# Reading a minibinder interface on a DUF1499 protein

A loop phenylalanine, just past a pair of tyrosines, marks this site on the DUF1499 domain-containing protein from Salinivibrio. The site also takes in a short strand and a second loop with both charged and nonpolar side chains. Facing it is a helical minibinder of 94 residues. Every structure and outcome here is a computer prediction of how the proteins meet, and none has been measured.

Target sequence: MGKNLLGLIVLFTLFGCSKGGPMAKQPPVTACGDSPNCVSTEDTRATFQLAPLPLANTDVALATIVEKIASMPGAQVVAAQENYAHLRFTTRVLRFVDDVEVSLSDNQLALRSASRIGYYDFGANRRRADAIRRTLVEAKLVRPSGDH

Starting binder: GITARDALVALADPDRFQELRDLALADEEDPEVREAIEAFFDELAERLEEVREEAGDDEDELAERALEALRELSTEPPYRGMAGSLVERLEAQQ

A model of the two together, with the target as the first chain:
Amino acid sequence: MGKNLLGLIVLFTLFGCSKGGPMAKQPPVTACGDSPNCVSTEDTRATFQLAPLPLANTDVALATIVEKIASMPGAQVVAAQENYAHLRFTTRVLRFVDDVEVSLSDNQLALRSASRIGYYDFGANRRRADAIRRTLVEAKLVRPSGDH
Amino acid sequence: GITARDALVALADPDRFQELRDLALADEEDPEVREAIEAFFDELAERLEEVREEAGDDEDELAERALEALRELSTEPPYRGMAGSLVERLEAQQ
Repeated sequence: MGKNLLGLIVLFTLFGCSKGGPMAKQPPVTACGDSPNCVSTEDTRATFQLAPLPLANTDVALATIVEKIASMPGAQVVAAQENYAHLRFTTRVLRFVDDVEVSLSDNQLALRSASRIGYYDFGANRRRADAIRRTLVEAKLVRPSGDH
Repeated sequence: GITARDALVALADPDRFQELRDLALADEEDPEVREAIEAFFDELAERLEEVREEAGDDEDELAERALEALRELSTEPPYRGMAGSLVERLEAQQ
């Protein structure tokens, strides 16, 4: 099984589970690659990790979360499905486009913010993820972070 | 949409440059990384002062010279990664 490390985002390697539709078991939000221009709740490496985003309650719908995120400066919804959404954000100053992906699983919001190309993002993706967390906590859609 | 030209003009604007520098340093706690970011922005600021002096109010000239300054920095070891990332992303916008 070959995998591409850098710049190949469309590939999923699928083994480990075989029930339901083939390939449908992998979460739509994944860990980051190796460039320090990405943060994700699905990554455990310190450079890339985001703390969990537990929903405020079981009634919170992804559509409500996406609407709130889309109200942030520079945000635009690219695609939205029942359990997954993709937004893009335009950075300040240089107007670069980064991608945000979200999904719901087990009463938590999975979140990934990543640059499309380049190596170093000057902290843009972590700063954006922190702003998303604050926005969702203020809207009472996500619980405040405890000590980590 | 936003073009590389518009981004380069913004980069050369002293107020927008300072905003970018402040954003790059926000929440960065690793002292080695902070020092590298500061060194890059200090050097880029010096190059952009020359760019502004030479280009004046000509925005096309400003953008062209700002990109050249970034390309030059992308060949210098202490700045290669940061400048190279900017060049790569700016060129992809066009």

Each candidate adds one binder mutation to the current lead, which is the starting binder until a better-ranked design replaces it.

## Around target L94 and F122

Q: Binder A7, in helix 1, rests against target L94. How does A7M fare?

A: It comes out far behind in the prediction and is set aside. No reliable bound arrangement emerges, so contacts cannot explain the result, though methionine may be too long for the space alanine occupies.

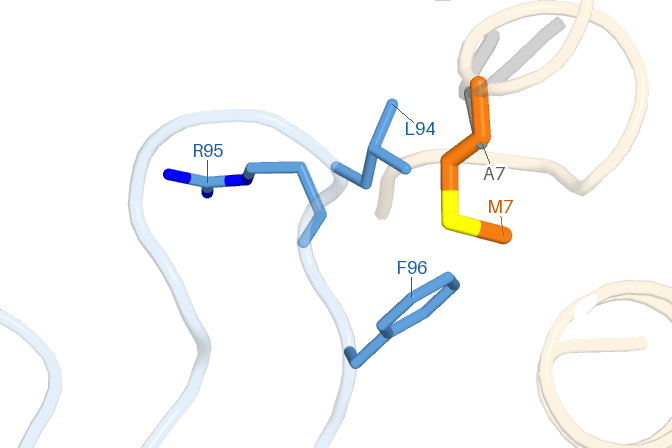
A7M near target L94, R95 and F96, with the old side chain gray, the new one orange and target residues blue. Only one of the repeated predictions is pictured each time, with dashes for its possible hydrogen bonds; the description keeps to bonds found in a majority of the models.

Q: Binder I2, in the N-terminal loop, lies against target R95. What follows from I2F?

A: This candidate is expected to be a much stronger binder and becomes the current lead. F2 reaches target L94 as well as R95, suggesting that a broad ring covers this surface better. Elsewhere, binder L23 stops packing against target R127, and binder D27 is no longer near the like-charged target D130.

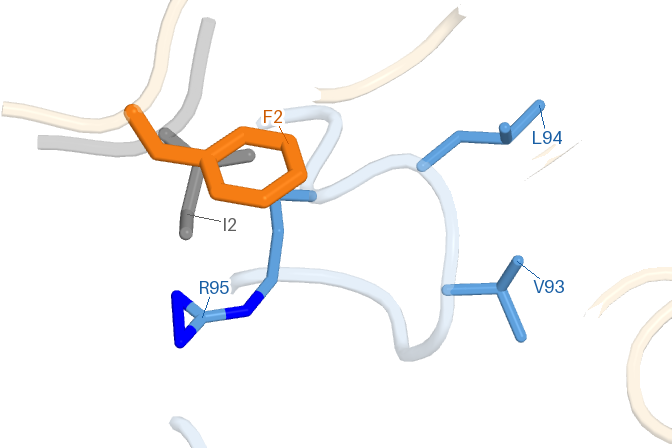
I2F beside target V93, L94 and R95.

Q: In helix 3, binder F40 meets the loop phenylalanine, target F122. What does F40N do?

A: It is predicted to bind far more weakly, so F40 stays. The small, polar asparagine has no lasting contact with the target. Lost aromatic packing probably outweighs a new hydrogen bond from binder E88 to the backbone of target G118.

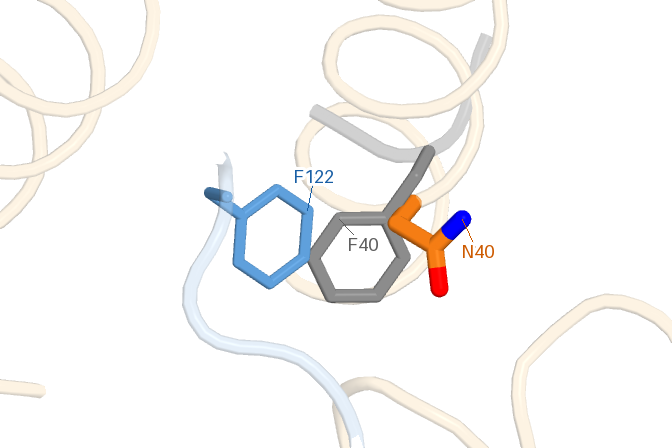
F40N with target F122.

Q: Binder F2 covers target L94 and R95. Where does F2L rank?

A: The prediction puts it behind the current lead, which keeps F2. Leucine finds no steady hold on the target, binder E88 loses contact with target I117, and binder D27 again approaches target D130. Since both isoleucine and leucine trail phenylalanine, the ring's size or shape seems to matter beyond being hydrophobic.

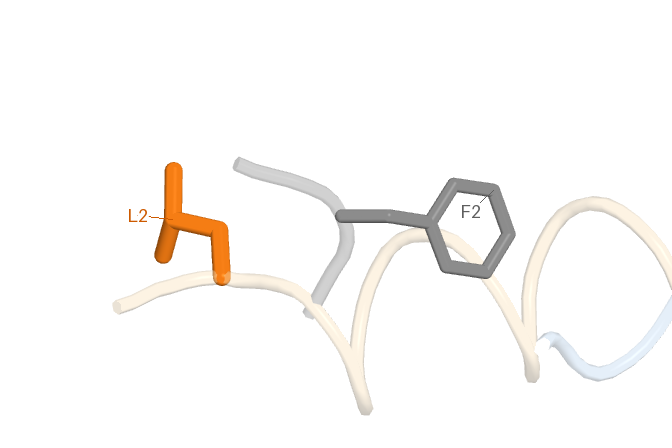
F2L, with the old binder laid onto the new pose and no target residue near enough to draw.

## Facing the target's aromatic residues

Q: Binder L90, in helix 5, sits against target F96. How does L90I compare?

A: It comes out ahead in the prediction and joins I2F in the current lead. I90 still touches target F96, while binder A7 loses contact with target L94. These contacts do not explain the gain, although branching nearer the backbone may fit the ring better.

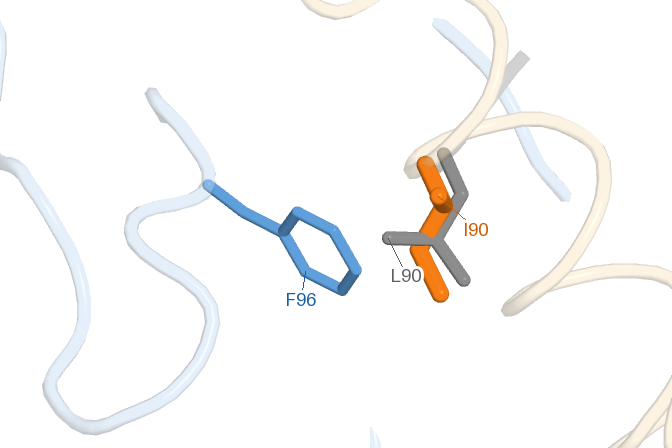
L90I next to target F96.

Q: Binder A92, near the end of helix 5, only grazes target I117. What happens with A92P?

A: A much weaker binder is expected, and alanine is retained. The binder adopts a different pose, with P92 against target R127. Proline lacks the backbone NH used in helical hydrogen bonding, so it may distort a helix that supplies much of the interface.

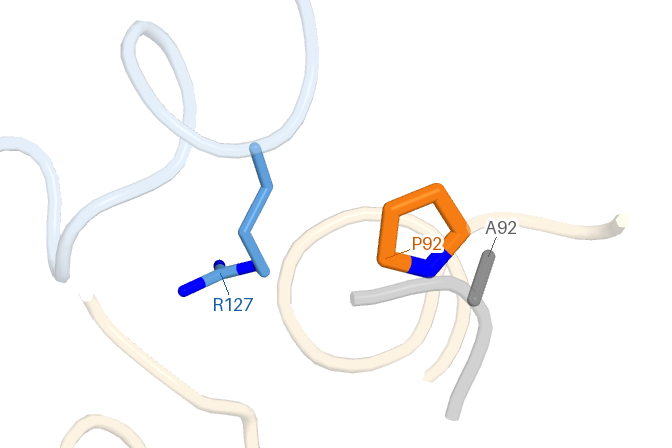
A92P and target R127, with the old binder laid onto the new pose.

Q: Binder F40 leans on target F122. What is the effect of F40Q?

A: This candidate falls far behind in the prediction and is dropped. Glutamine is longer than asparagine, yet it too makes no steady target contact. Together, the amides suggest that target F122 needs a large nonpolar neighbor here.

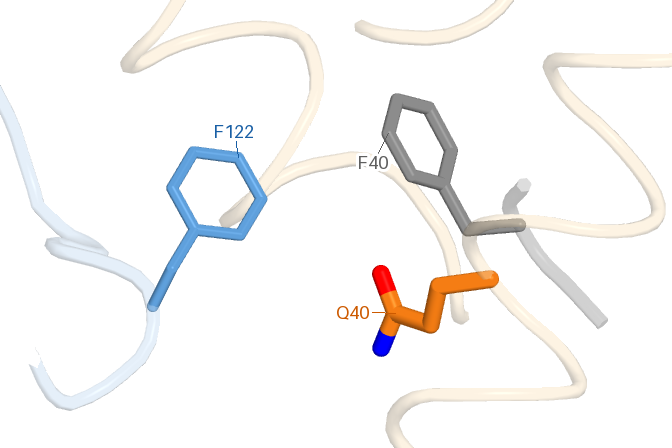
F40Q with target F122.

Q: Binder S85, in helix 5, hydrogen-bonds to the backbone of target Y119 and Y120 and nestles against Y120. How does S85G do?

A: It is predicted to bind more weakly, so serine stays. G85 only brushes target G118 and Y119, although binder R89 gains contact with G118. The likely cost is the missing hydroxyl and its hydrogen bonds, and glycine may also loosen the helix.

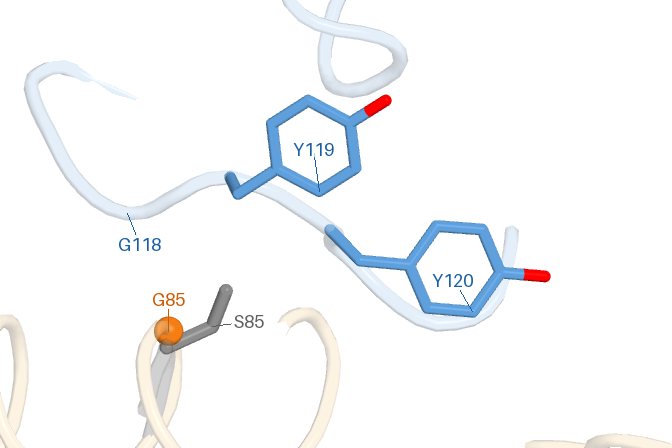
S85G beside target G118, Y119 and Y120.

## Target R92 and the tyrosine loop

Q: Binder L23, in helix 2, lies against target R92 and makes a backbone hydrogen bond to target R127. What does L23E bring?

A: The candidate is predicted to bind more tightly, and L23E is carried forward with I2F/L90I. E23 keeps the bond to R127 and forms a salt bridge with R92, while binder R16 gains a hydrogen bond to the R92 backbone. A negative charge appears to suit this arginine better than nonpolar contact alone.

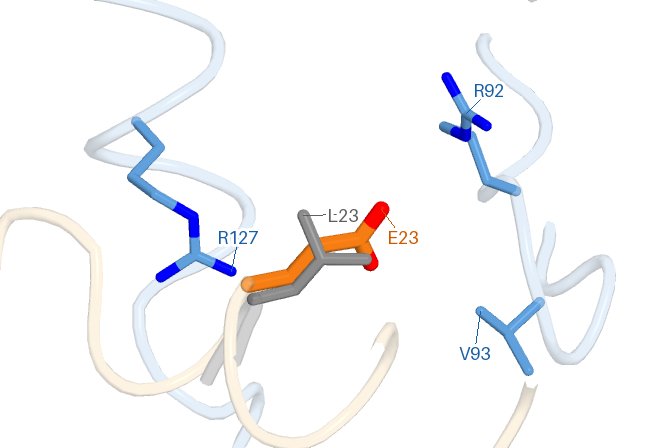
L23E among target R92, V93 and R127.

Q: Binder S85 still touches target Y120 and bonds to the backbone of both tyrosines. Where does S85P land?

A: It lands far behind in the prediction, leaving the current lead unchanged. P85 presses against target G118, Y119 and Y120 but makes none of serine's hydrogen bonds. Packing apparently cannot replace them, and proline may also bend helix 5.

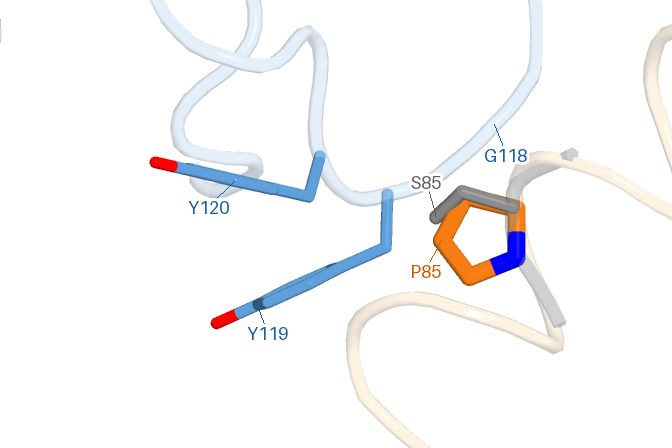
S85P beside target G118, Y119 and Y120.

Q: What if the same serine, bonded to the backbone of target Y119 and Y120, undergoes S85V?

A: The result is expected to be a much weaker binder and is not kept. V85 touches target Y120 without the hydrogen bonds. Binder R16 and E23 lose their hydrogen bond and salt bridge to target R92, and binder A24 leaves target F122. Valine's branched bulk may nudge the wider interface out of place.

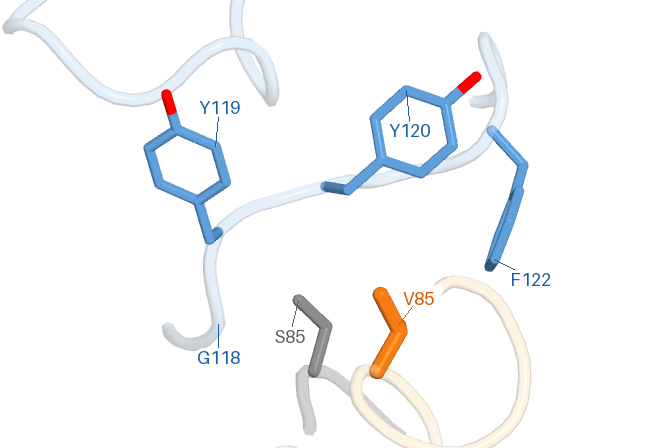
S85V with target G118, Y119, Y120 and F122.

Q: Binder E23 pairs with target R92 and has a backbone hydrogen bond to target R127. How does E23K fare?

A: Far weaker binding is predicted, so glutamate remains. The bond to R127 survives, but K23 puts a positive charge near R92, and binder R16 loses its contacts with target R92 and V93. Binder S85 and R89 gain contact with target G118. Charge plausibly explains the order here: glutamate, then neutral leucine, then lysine.

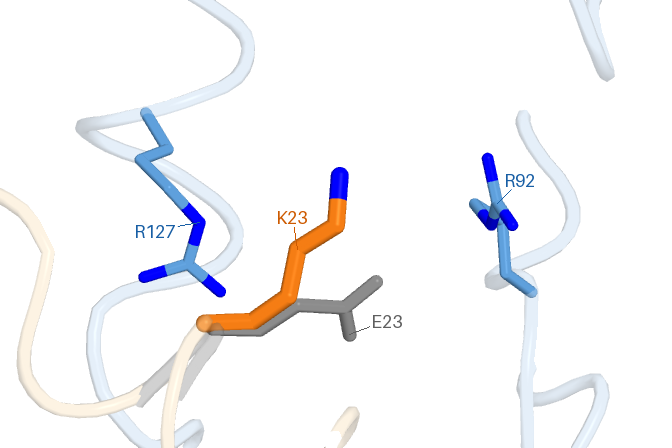
E23K near target R92 and R127, with the old binder laid onto the new pose.

## The target's strand and neighboring loops

Q: Binder R89, in helix 5, lies along target F96 and I117. It also forms a salt bridge with target D98 and hydrogen bonds with target S115 and the V97 backbone. What comes of R89F?

A: It comes out far behind in the prediction, and R89 stays. No trustworthy pose is available to inspect. A phenyl ring offers neither charge nor hydrogen-bond donors, so losing arginine's polar network is a likely cause.

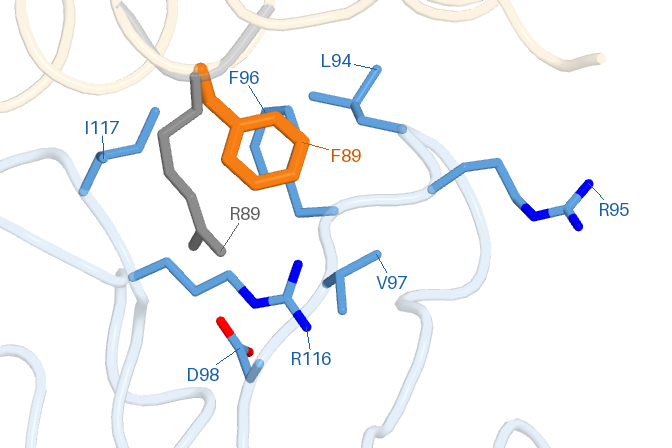
R89F laid onto the earlier design's pose, near target residues including F96, V97, D98 and I117.

Q: Binder V33, in helix 3, makes only glancing contact with target Y120. What does V33K do?

A: It comes out about level in the prediction, and the current lead keeps valine. K33 has no persistent target contact, and binder I37 loses its contact with Y120. This edge of the interface seems to contribute little.

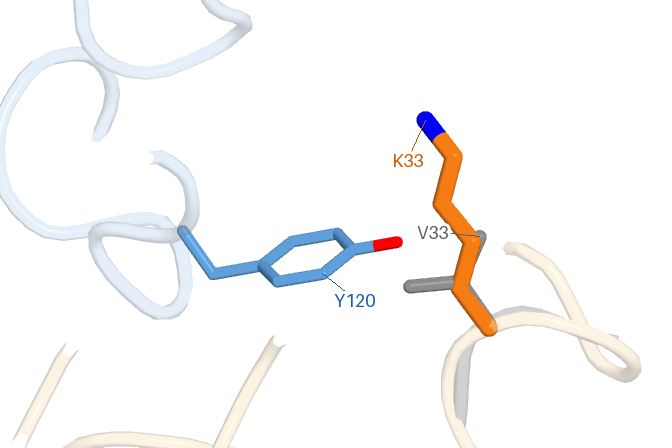
V33K near target Y120.

Q: Binder R16, in helix 2, rests on target V93 and hydrogen-bonds to the backbone of target R92. How does R16Q compare?

A: Predicted binding is essentially unchanged, and the mutation is not adopted. Q16 loses the hydrogen bond and merely skims V93. Those contacts may therefore be dispensable, which hints that L23E owes its gain more to the salt bridge than to the accompanying R16 bond.

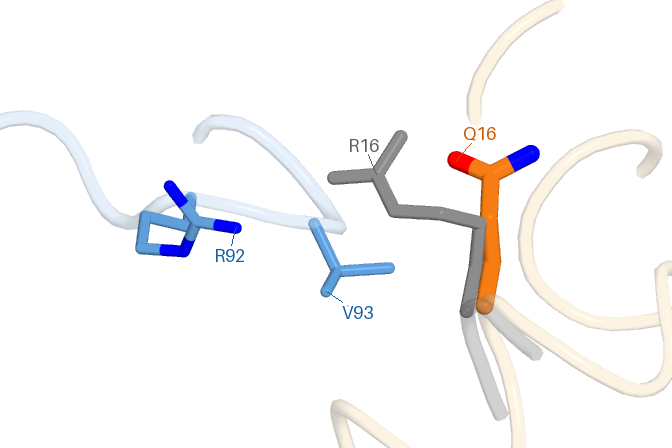
R16Q beside target R92 and V93.

## The whole interface

The best design overall carries I2F/L23E/L90I. It is expected to be a much stronger binder than the start, and its interface is predicted with confidence.

Final binder: GFTARDALVALADPDRFQELRDEALADEEDPEVREAIEAFFDELAERLEEVREEAGDDEDELAERALEALRELSTEPPYRGMAGSLVERIEAQQ

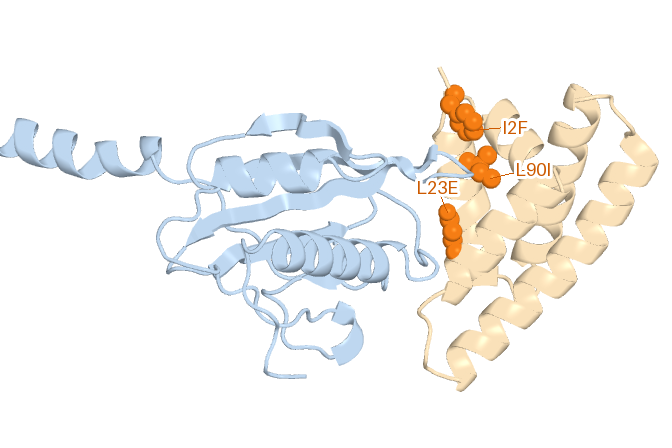
The final complex, with the target pale blue, the binder pale orange and side chains that differ from the start as orange spheres.

The predictions favor a binder that covers the target's nonpolar side chains: an aromatic ring at position 2 against target L94 and R95, another at 40 against target F122, and isoleucine over leucine at 90 against target F96. Binder L20, A24, F41, M82 and L86 add to the modelled packing, though no candidate varies them.

They also favor well-matched polar groups: glutamate at 23 joining binder E19 on target R92, a small hydroxyl at 85 for the backbone of the tyrosine loop, and arginine at 89 for target V97, D98 and S115. Binder positions 16 and 33 each tolerate the substitution tried. The changes they disfavor in the binder are a bulky methionine at 7, a positive charge at 23, polar amides at 40, loss of serine at 85 or arginine at 89, and proline in helix 5.